Mutating a nanobody against a CENP-V/GFA domain-containing protein

The target, a CENP-V/GFA domain-containing protein: MPEARTYHGQCHCGAVRYEATTDLSSLADCNCSRCRRLGWIMQSLPAENFRLISGEDRLTLYHFNTMGIDHLFCATCGIESFARGHDGEGRELVMINVNCLEDAPPVDRAAISHWDGASF

The starting nanobody, numbered sequentially along the chain rather than by an antibody scheme: EVQLVESGGGLVQPGGSLRLSCAASGGTSDYYAIGWFRQAPGKEREFVAAIFEIFGLYAYADSVKGRFTISADNSKNTAYLQMNSLKPEDTAVYYCAKSDSDGRTDWGQGTLVTVSS

The two are predicted to dock like this:
Amino acid sequence: MPEARTYHGQCHCGAVRYEATTDLSSLADCNCSRCRRLGWIMQSLPAENFRLISGEDRLTLYHFNTMGIDHLFCATCGIESFARGHDGEGRELVMINVNCLEDAPPVDRAAISHWDGASF
Amino acid sequence: EVQLVESGGGLVQPGGSLRLSCAASGGTSDYYAIGWFRQAPGKEREFVAAIFEIFGLYAYADSVKGRFTISADNSKNTAYLQMNSLKPEDTAVYYCAKSDSDGRTDWGQGTLVTVSS
Repeated sequence: MPEARTYHGQCHCGAVRYEATTDLSSLADCNCSRCRRLGWIMQSLPAENFRLISGEDRLTLYHFNTMGIDHLFCATCGIESFARGHDGEGRELVMINVNCLEDAPPVDRAAISHWDGASF
Repeated sequence: EVQLVESGGGLVQPGGSLRLSCAASGGTSDYYAIGWFRQAPGKEREFVAAIFEIFGLYAYADSVKGRFTISADNSKNTAYLQMNSLKPEDTAVYYCAKSDSDGRTDWGQGTLVTVSS
């Protein structure tokens, strides 16, 4: 199960759909004020491994904090199925919400790293 | 317990540069995030820059974008903040913070940066 695979993700109502190619090897959650309310488990991937299939016009952008993360949620059902950011060379990254993947194996909770975003 | 020690602060003229370092001592943890914060007299501590290593994500406060660069050398357990084009409003005590995989955050004691004619 360490090999990268293409998974299909979506918001709850299905208006936002995407494909993500990843080995799910770097799962993390965060205790910051937004992430704790959202409850998501994140996996980062390069933008070339992410393809938005539909629903770009159904996304609402939210910035909180100056961190340069584009939080994107479905305007209909409210689910943040992915977010966008950048690496140290300015290349685009996508952070997917693993709970939104329709065909992923169950998450090993012991493998999740816990980011202390509340202190940052 | 891991201790973080900042260095590289000092007095510099406007437009000048400084490079801050943050070294870990007294043991090691696998850190997932590295950050720099600053606190000016009479103000709240504010975010400056961070690397979220679990994501490969780099972030900067709007007030420092294009002027400051955060980096890390994991072989030396050291993080850096390169500060260019310094302004008087950058005067503050700069603190390093590192978070581990258990969600614990370690803080340094701070290093003073003064930008003044």

All structures and binding effects described here were computed, and would need to be confirmed by experiment.

The first variant was G35E+G56R+D102F. In the nanobody, Gly35 of CDR1 grazed target Phe120, Gly56 of CDR2 lay loosely against target His86, Asp87, Gly88 and Leu93, and Asp102 of CDR3 just reached target His114. The combination was predicted to diminish binding severely. No reliable pose emerged, so there were no new contacts to inspect. Long charged side chains may not have fitted where the glycines had been, but no single mutation could be blamed.

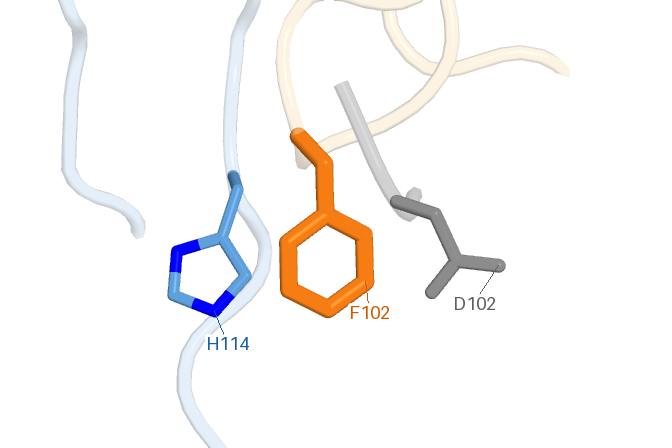
D102F beside target His114, with the variant overlaid on the earlier pose (old side chain gray, new one orange, target residues blue). Throughout, dashed lines are the polar contacts of just the one model drawn; only those that persist from model to model count as bonds in the text.

In A33T+G35N+S101V, two mutations fell near target Phe120, which Ala33 packed against and Gly35 brushed. The other replaced Ser101, whose backbone hydrogen-bonded to that of target His114. The modelled interface deteriorated sharply, and the nanobody could not be placed with confidence. Crowding around the phenylalanine ring was one possible cause.

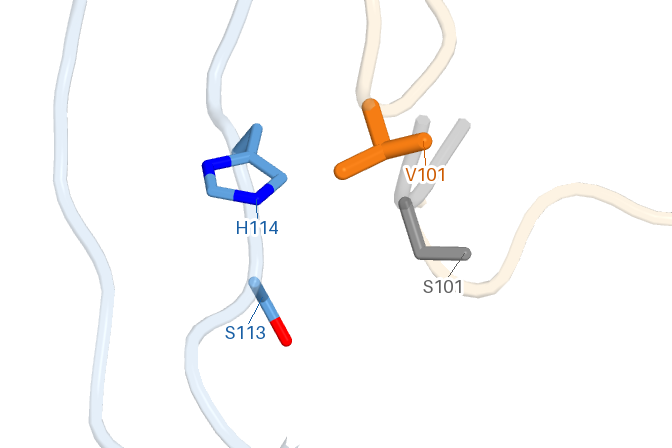
S101V near target Ser113 and His114, overlaid on the earlier pose.

F52N+L57R changed CDR2, where Phe52 rested on target Met67, Trp115 and Phe120, and Leu57 on target Ile69, Gly85 and His86. Predicted binding fell steeply, again without a trustworthy pose. Both mutations put polar groups against a largely hydrophobic surface, which probably offered little compensation for stripping away their water.

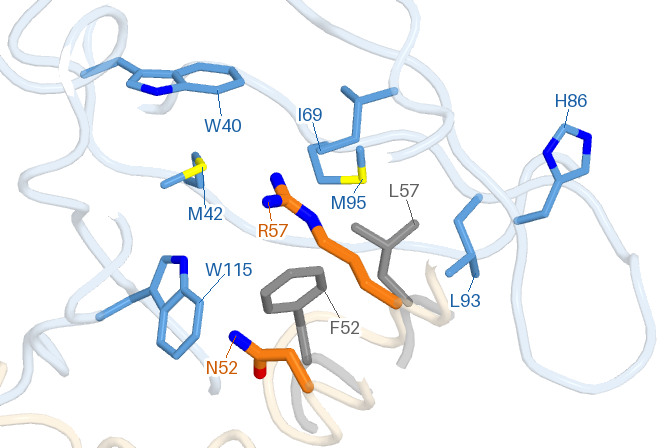
L57R and F52N overlaid on the earlier pose, among target Trp40, Met42, Ile69, His86, Leu93, Met95 and Trp115.

Next came F52I+D100T+G103Y. Phe52 still had its methionine and aromatic partners, Asp100 only skimmed target His114, and Gly103 made a backbone hydrogen bond with that histidine. This variant was predicted to boost binding and became the baseline. Tyr103 kept the backbone bond, added hydrogen bonds to target Asp29 and His114, and packed across both of them as well as target Asn31, Trp115 and Asp116. Ile52 retained target Met67 and Trp115 but left Phe120, while Thr100 stayed peripheral. Elsewhere, Ser101 lost its backbone bond and Leu57 its packing on target His86. A tyrosine, with its broad ring and hydroxyl, plausibly suited this mixed polar and aromatic patch, although its contribution was not isolated.

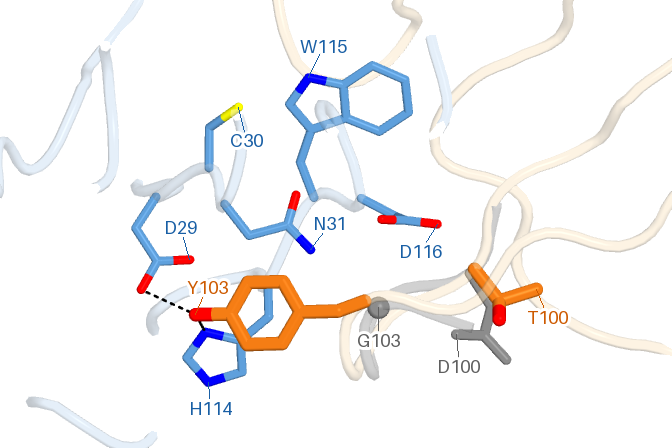
G103Y and D100T with target Asp29, Cys30, Asn31, His114, Trp115 and Asp116.

T105P replaced a CDR3 threonine that hydrogen-bonded to target Asp116 and packed against target Ser119. Here the modelled interface deteriorated badly. Pro105 still touched the serine but had no donor for the aspartate, and Tyr103 lost both its hold on target Asp29 and its backbone bond to target His114. Proline's constrained backbone may have shifted the loop, spreading the damage beyond the mutated site.

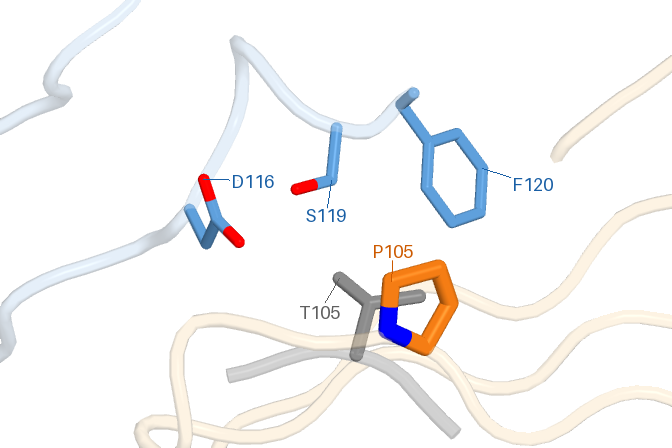
T105P beside target Asp116, Ser119 and Phe120.

A59M+T105D changed the same threonine, the partner of target Asp116 and Ser119, together with Ala59 of CDR2, which lay on target Met67. The pair was predicted to diminish binding. Met59 extended to target Ile69, and Asp105 hydrogen-bonded to the serine, but its negative charge now sat close to that of Asp116. Packing was also lost between Ala33 and target Trp115, framework Phe47 and target Thr66, and Tyr103 and target Asp29. Repulsion was a reasonable suspect, and both replacements of Thr105 had given up the bond to the aspartate, though the methionine could have contributed.

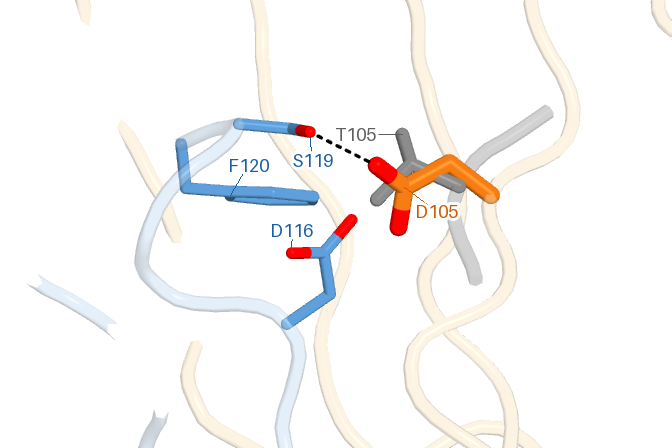
T105D with target Asp116, Ser119 and Phe120.

G35P tested the CDR1 glycine at the edge of target Phe120 by itself. The modelled interface deteriorated. Yet Pro35 packed against the phenylalanine, and Ser101 gained a hydrogen bond to the backbone of target His114, so the contacts did not explain the result. Proline may have fitted poorly into the nanobody's own fold.

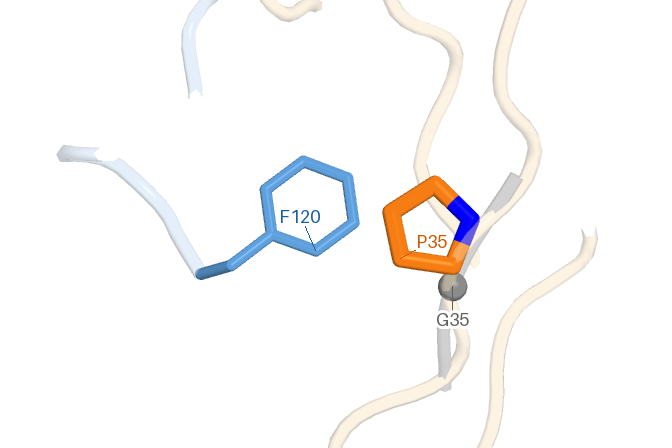
G35P next to target Phe120.

D102G removed a CDR3 side chain that made only glancing contact with target His114. The change was predicted to boost binding, and the baseline now included it. Gly102 was no more engaged than the aspartate, but Tyr32 gained packing on target Trp115, Leu57 returned to target His86, and Ile54 exchanged packing on target Ala28 for a hydrogen bond involving the backbone at its contact with target Ser26. The benefit seemed indirect: a more flexible loop, or less negative charge near an acidic part of the target, may have let the nanobody settle better.

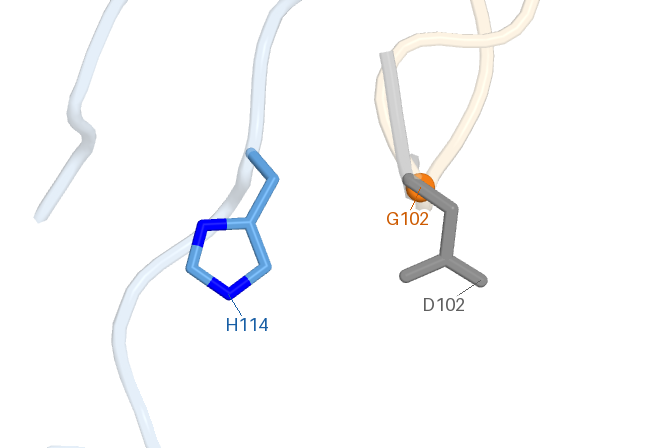
D102G beside target His114.

S101N altered the neighbouring serine, which by then only brushed target His114. Predicted binding was essentially unchanged, and the baseline stayed. Asn101 did hydrogen-bond to the histidine's backbone, but such a bond may merely have replaced one to water.

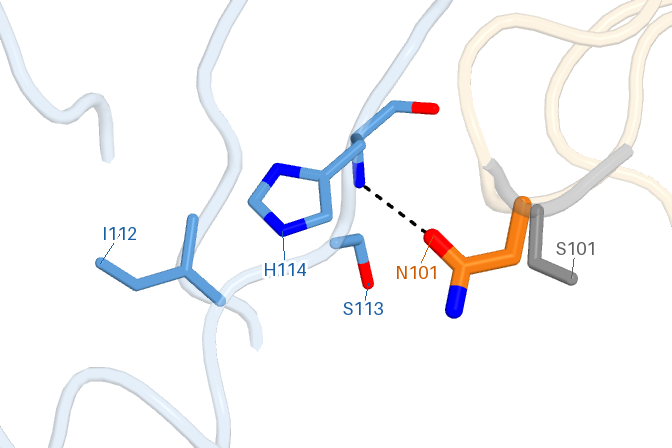
S101N near target Ile112, Ser113 and His114.

With A33G, CDR1 lost a methyl group that had packed on target Trp115 and Phe120. The modelled interface held about level, and the mutation was not adopted. Gly33 kept only slight contact with the tryptophan, while Ser99 of CDR3 now packed against it, perhaps making up the difference.

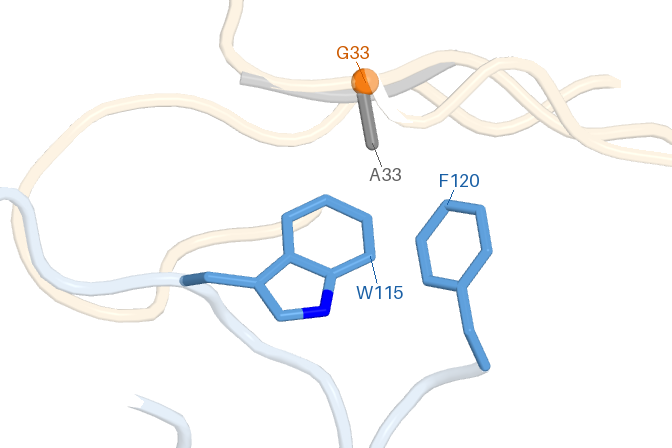
A33G with target Trp115 and Phe120.

I52M+S99F replaced Ile52, then resting on target Trp115, and Ser99, which lay against target Phe120. A large drop in binding was predicted. Met52 added target Met67, Phe99 spread over target Trp115, Asp116, Ser119 and Phe120, and Phe47 and Leu57 found extra hydrophobic partners. Against that, Ala33 lost target Phe120, Ile54 its bond to target Ser26, and Tyr103 its packing on target Asp29. The added bulk may have pushed existing contacts out of register, so that touching more of the target did not mean fitting it better.

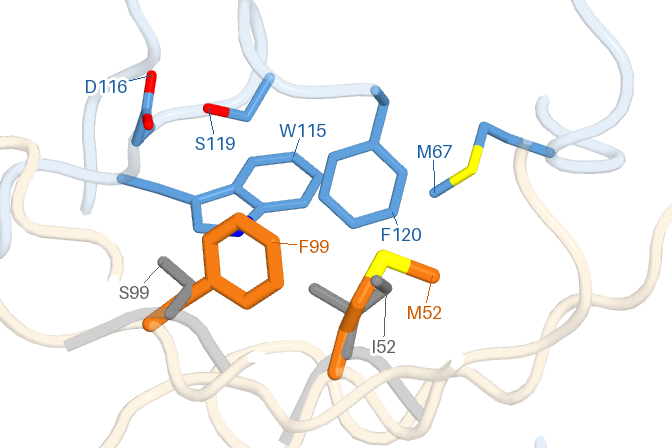
S99F and I52M among target Met67, Trp115, Asp116, Ser119 and Phe120.

G56E gave a side chain to the CDR2 glycine that skirted target His86, Asp87, Gly88 and Leu93. It was predicted to diminish binding. Glu56 engaged those residues no more closely. Ile52, Ile54 and Leu57 picked up some packing, but Ile54 lost its bond to target Ser26 and its contact with target Trp115, and Tyr32 left target His114. Since the earlier variant carrying arginine here had also fared poorly, a need for glycine's compactness or backbone freedom seemed likelier than a simple charge effect.

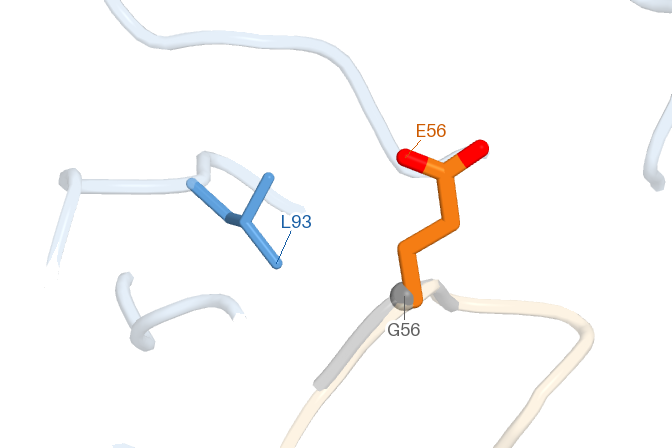
G56E near target Leu93.

A33Y+S99I+Y103W enlarged Ala33, which touched target Trp115 and Phe120, Ser99, which shared that phenylalanine, and Tyr103, with its hydrogen bonds to target Asp29 and His114. The modelled interface deteriorated drastically, leaving no dependable pose. The space around the target's aromatic rings may have been overfilled, and tryptophan lacked the tyrosine's hydroxyl, but these effects could not be separated.

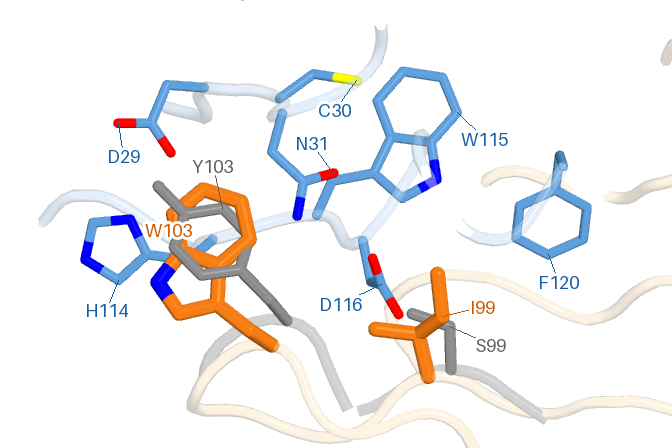
Y103W and S99I with target Asp29, Cys30, Asn31, His114, Trp115, Asp116 and Phe120.

Y32L+A33G trimmed adjacent CDR1 residues. Tyr32 had packed along target Ser113, His114 and Trp115, and Ala33 on target Trp115 and Phe120. The modelled interface improved, and both mutations entered the baseline. Leu32 kept the serine and tryptophan, while Gly33 only grazed the latter. Ser99 moved from target Phe120 to Trp115, and Ile54 came to pack on target Ser26 and Ser113, giving up its hydrogen bond and its contact with the tryptophan. Because A33G alone had been neutral, the gain probably came from the leucine or from the pairing, perhaps through a less crowded fit.

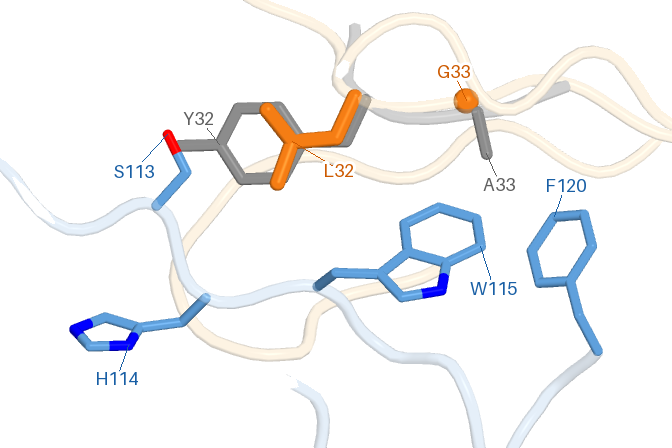
Y32L and A33G against target Ser113, His114, Trp115 and Phe120.

L32Y+G102D+Y103G restored three starting residues. In the baseline, Leu32 lay on target Ser113 and Trp115, Gly102 made a backbone hydrogen bond with target His114, and Tyr103 covered the patch from target Asp29 to Asp116. The reversal was predicted to diminish binding greatly. Tyr32 kept only the serine, Asp102 and Gly103 were left with marginal contacts, and Ser101 lost its bond to the histidine's backbone. Ile54 regained target Ala28, but CDR3 had largely let go of the His114 strand, which probably accounted for much of the loss.

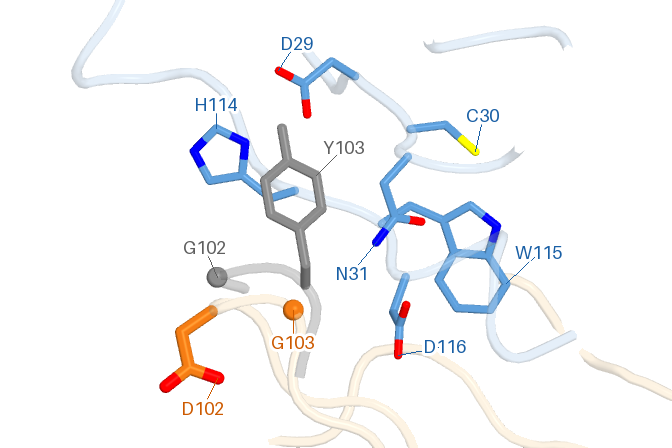
Y103G and G102D with target Asp29, Cys30, Asn31, His114, Trp115 and Asp116.

G35D returned to the glycine bordering target Phe120. The modelled interface deteriorated markedly. Asp35 made no closer contact with the ring, while Phe55 lost packing on target Ser44, and both Ser99 and Tyr103 lost it on target Trp115. Burying a charge was probably costly, but every variant that replaced Gly35, whether with a charged, polar or nonpolar residue, had done worse, suggesting little room for any side chain.

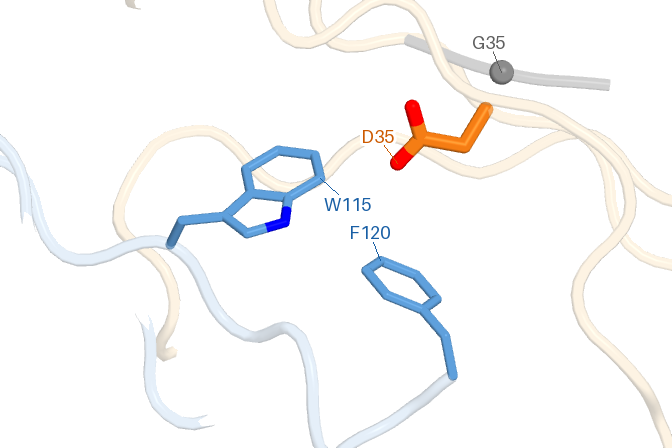
G35D near target Trp115 and Phe120.

The best design overall was the baseline reached with Y32L+A33G, which also carried F52I, D100T, D102G and G103Y. It was predicted to bind far better than the starting nanobody, with a confidently modelled interface.

Its sequence: EVQLVESGGGLVQPGGSLRLSCAASGGTSDYLGIGWFRQAPGKEREFVAAIIEIFGLYAYADSVKGRFTISADNSKNTAYLQMNSLKPEDTAVYYCAKSTSGYRTDWGQGTLVTVSS

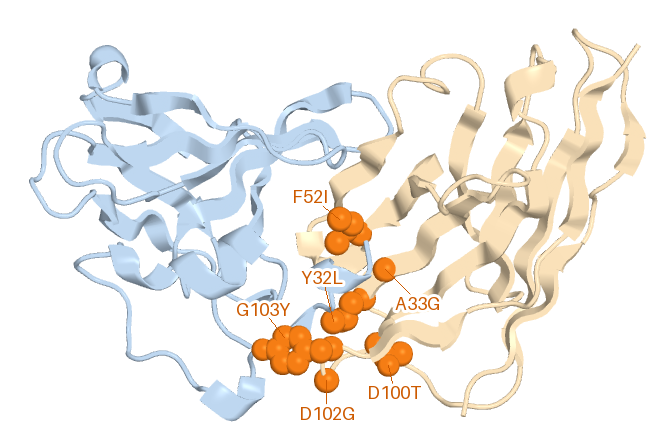
The whole final complex, with the target pale blue, the nanobody pale orange and side chains that differ from the start shown as orange spheres.

For this target, the predictions favored a CDR3 lying along the His114 strand, with Ser101 and Gly102 hydrogen-bonding to its backbone, Tyr103 offering a ring and a hydroxyl to the patch around target Asp29, and a neutral donor, Thr105, facing target Asp116. Around target Trp115, they favored moderate aliphatic side chains, Leu32 and Ile52, with small residues at nanobody positions 33 and 99.

CDR2 carried the other side of the modelled interface: Ile54 on target Ser26 and Ser113, Phe55 on target Ala28, Met42 and Ser44, Leu57 on target Ile69, Gly85 and His86, and Tyr58 pairing backbones with that histidine. Nanobody Phe37 and Ala50 covered target Phe120, and Phe47 and Ala59 covered target Met67. Most of these were never varied, so their support came from the structure alone.

The predictions argued for keeping the nanobody's Gly35 and Gly56, and against acidic residues at 102 and 105 or proline at 35 and 105. On weaker evidence from combined mutations, they also disfavored polar replacements at 52 and 57 and extra bulk beside target Trp115 and Phe120.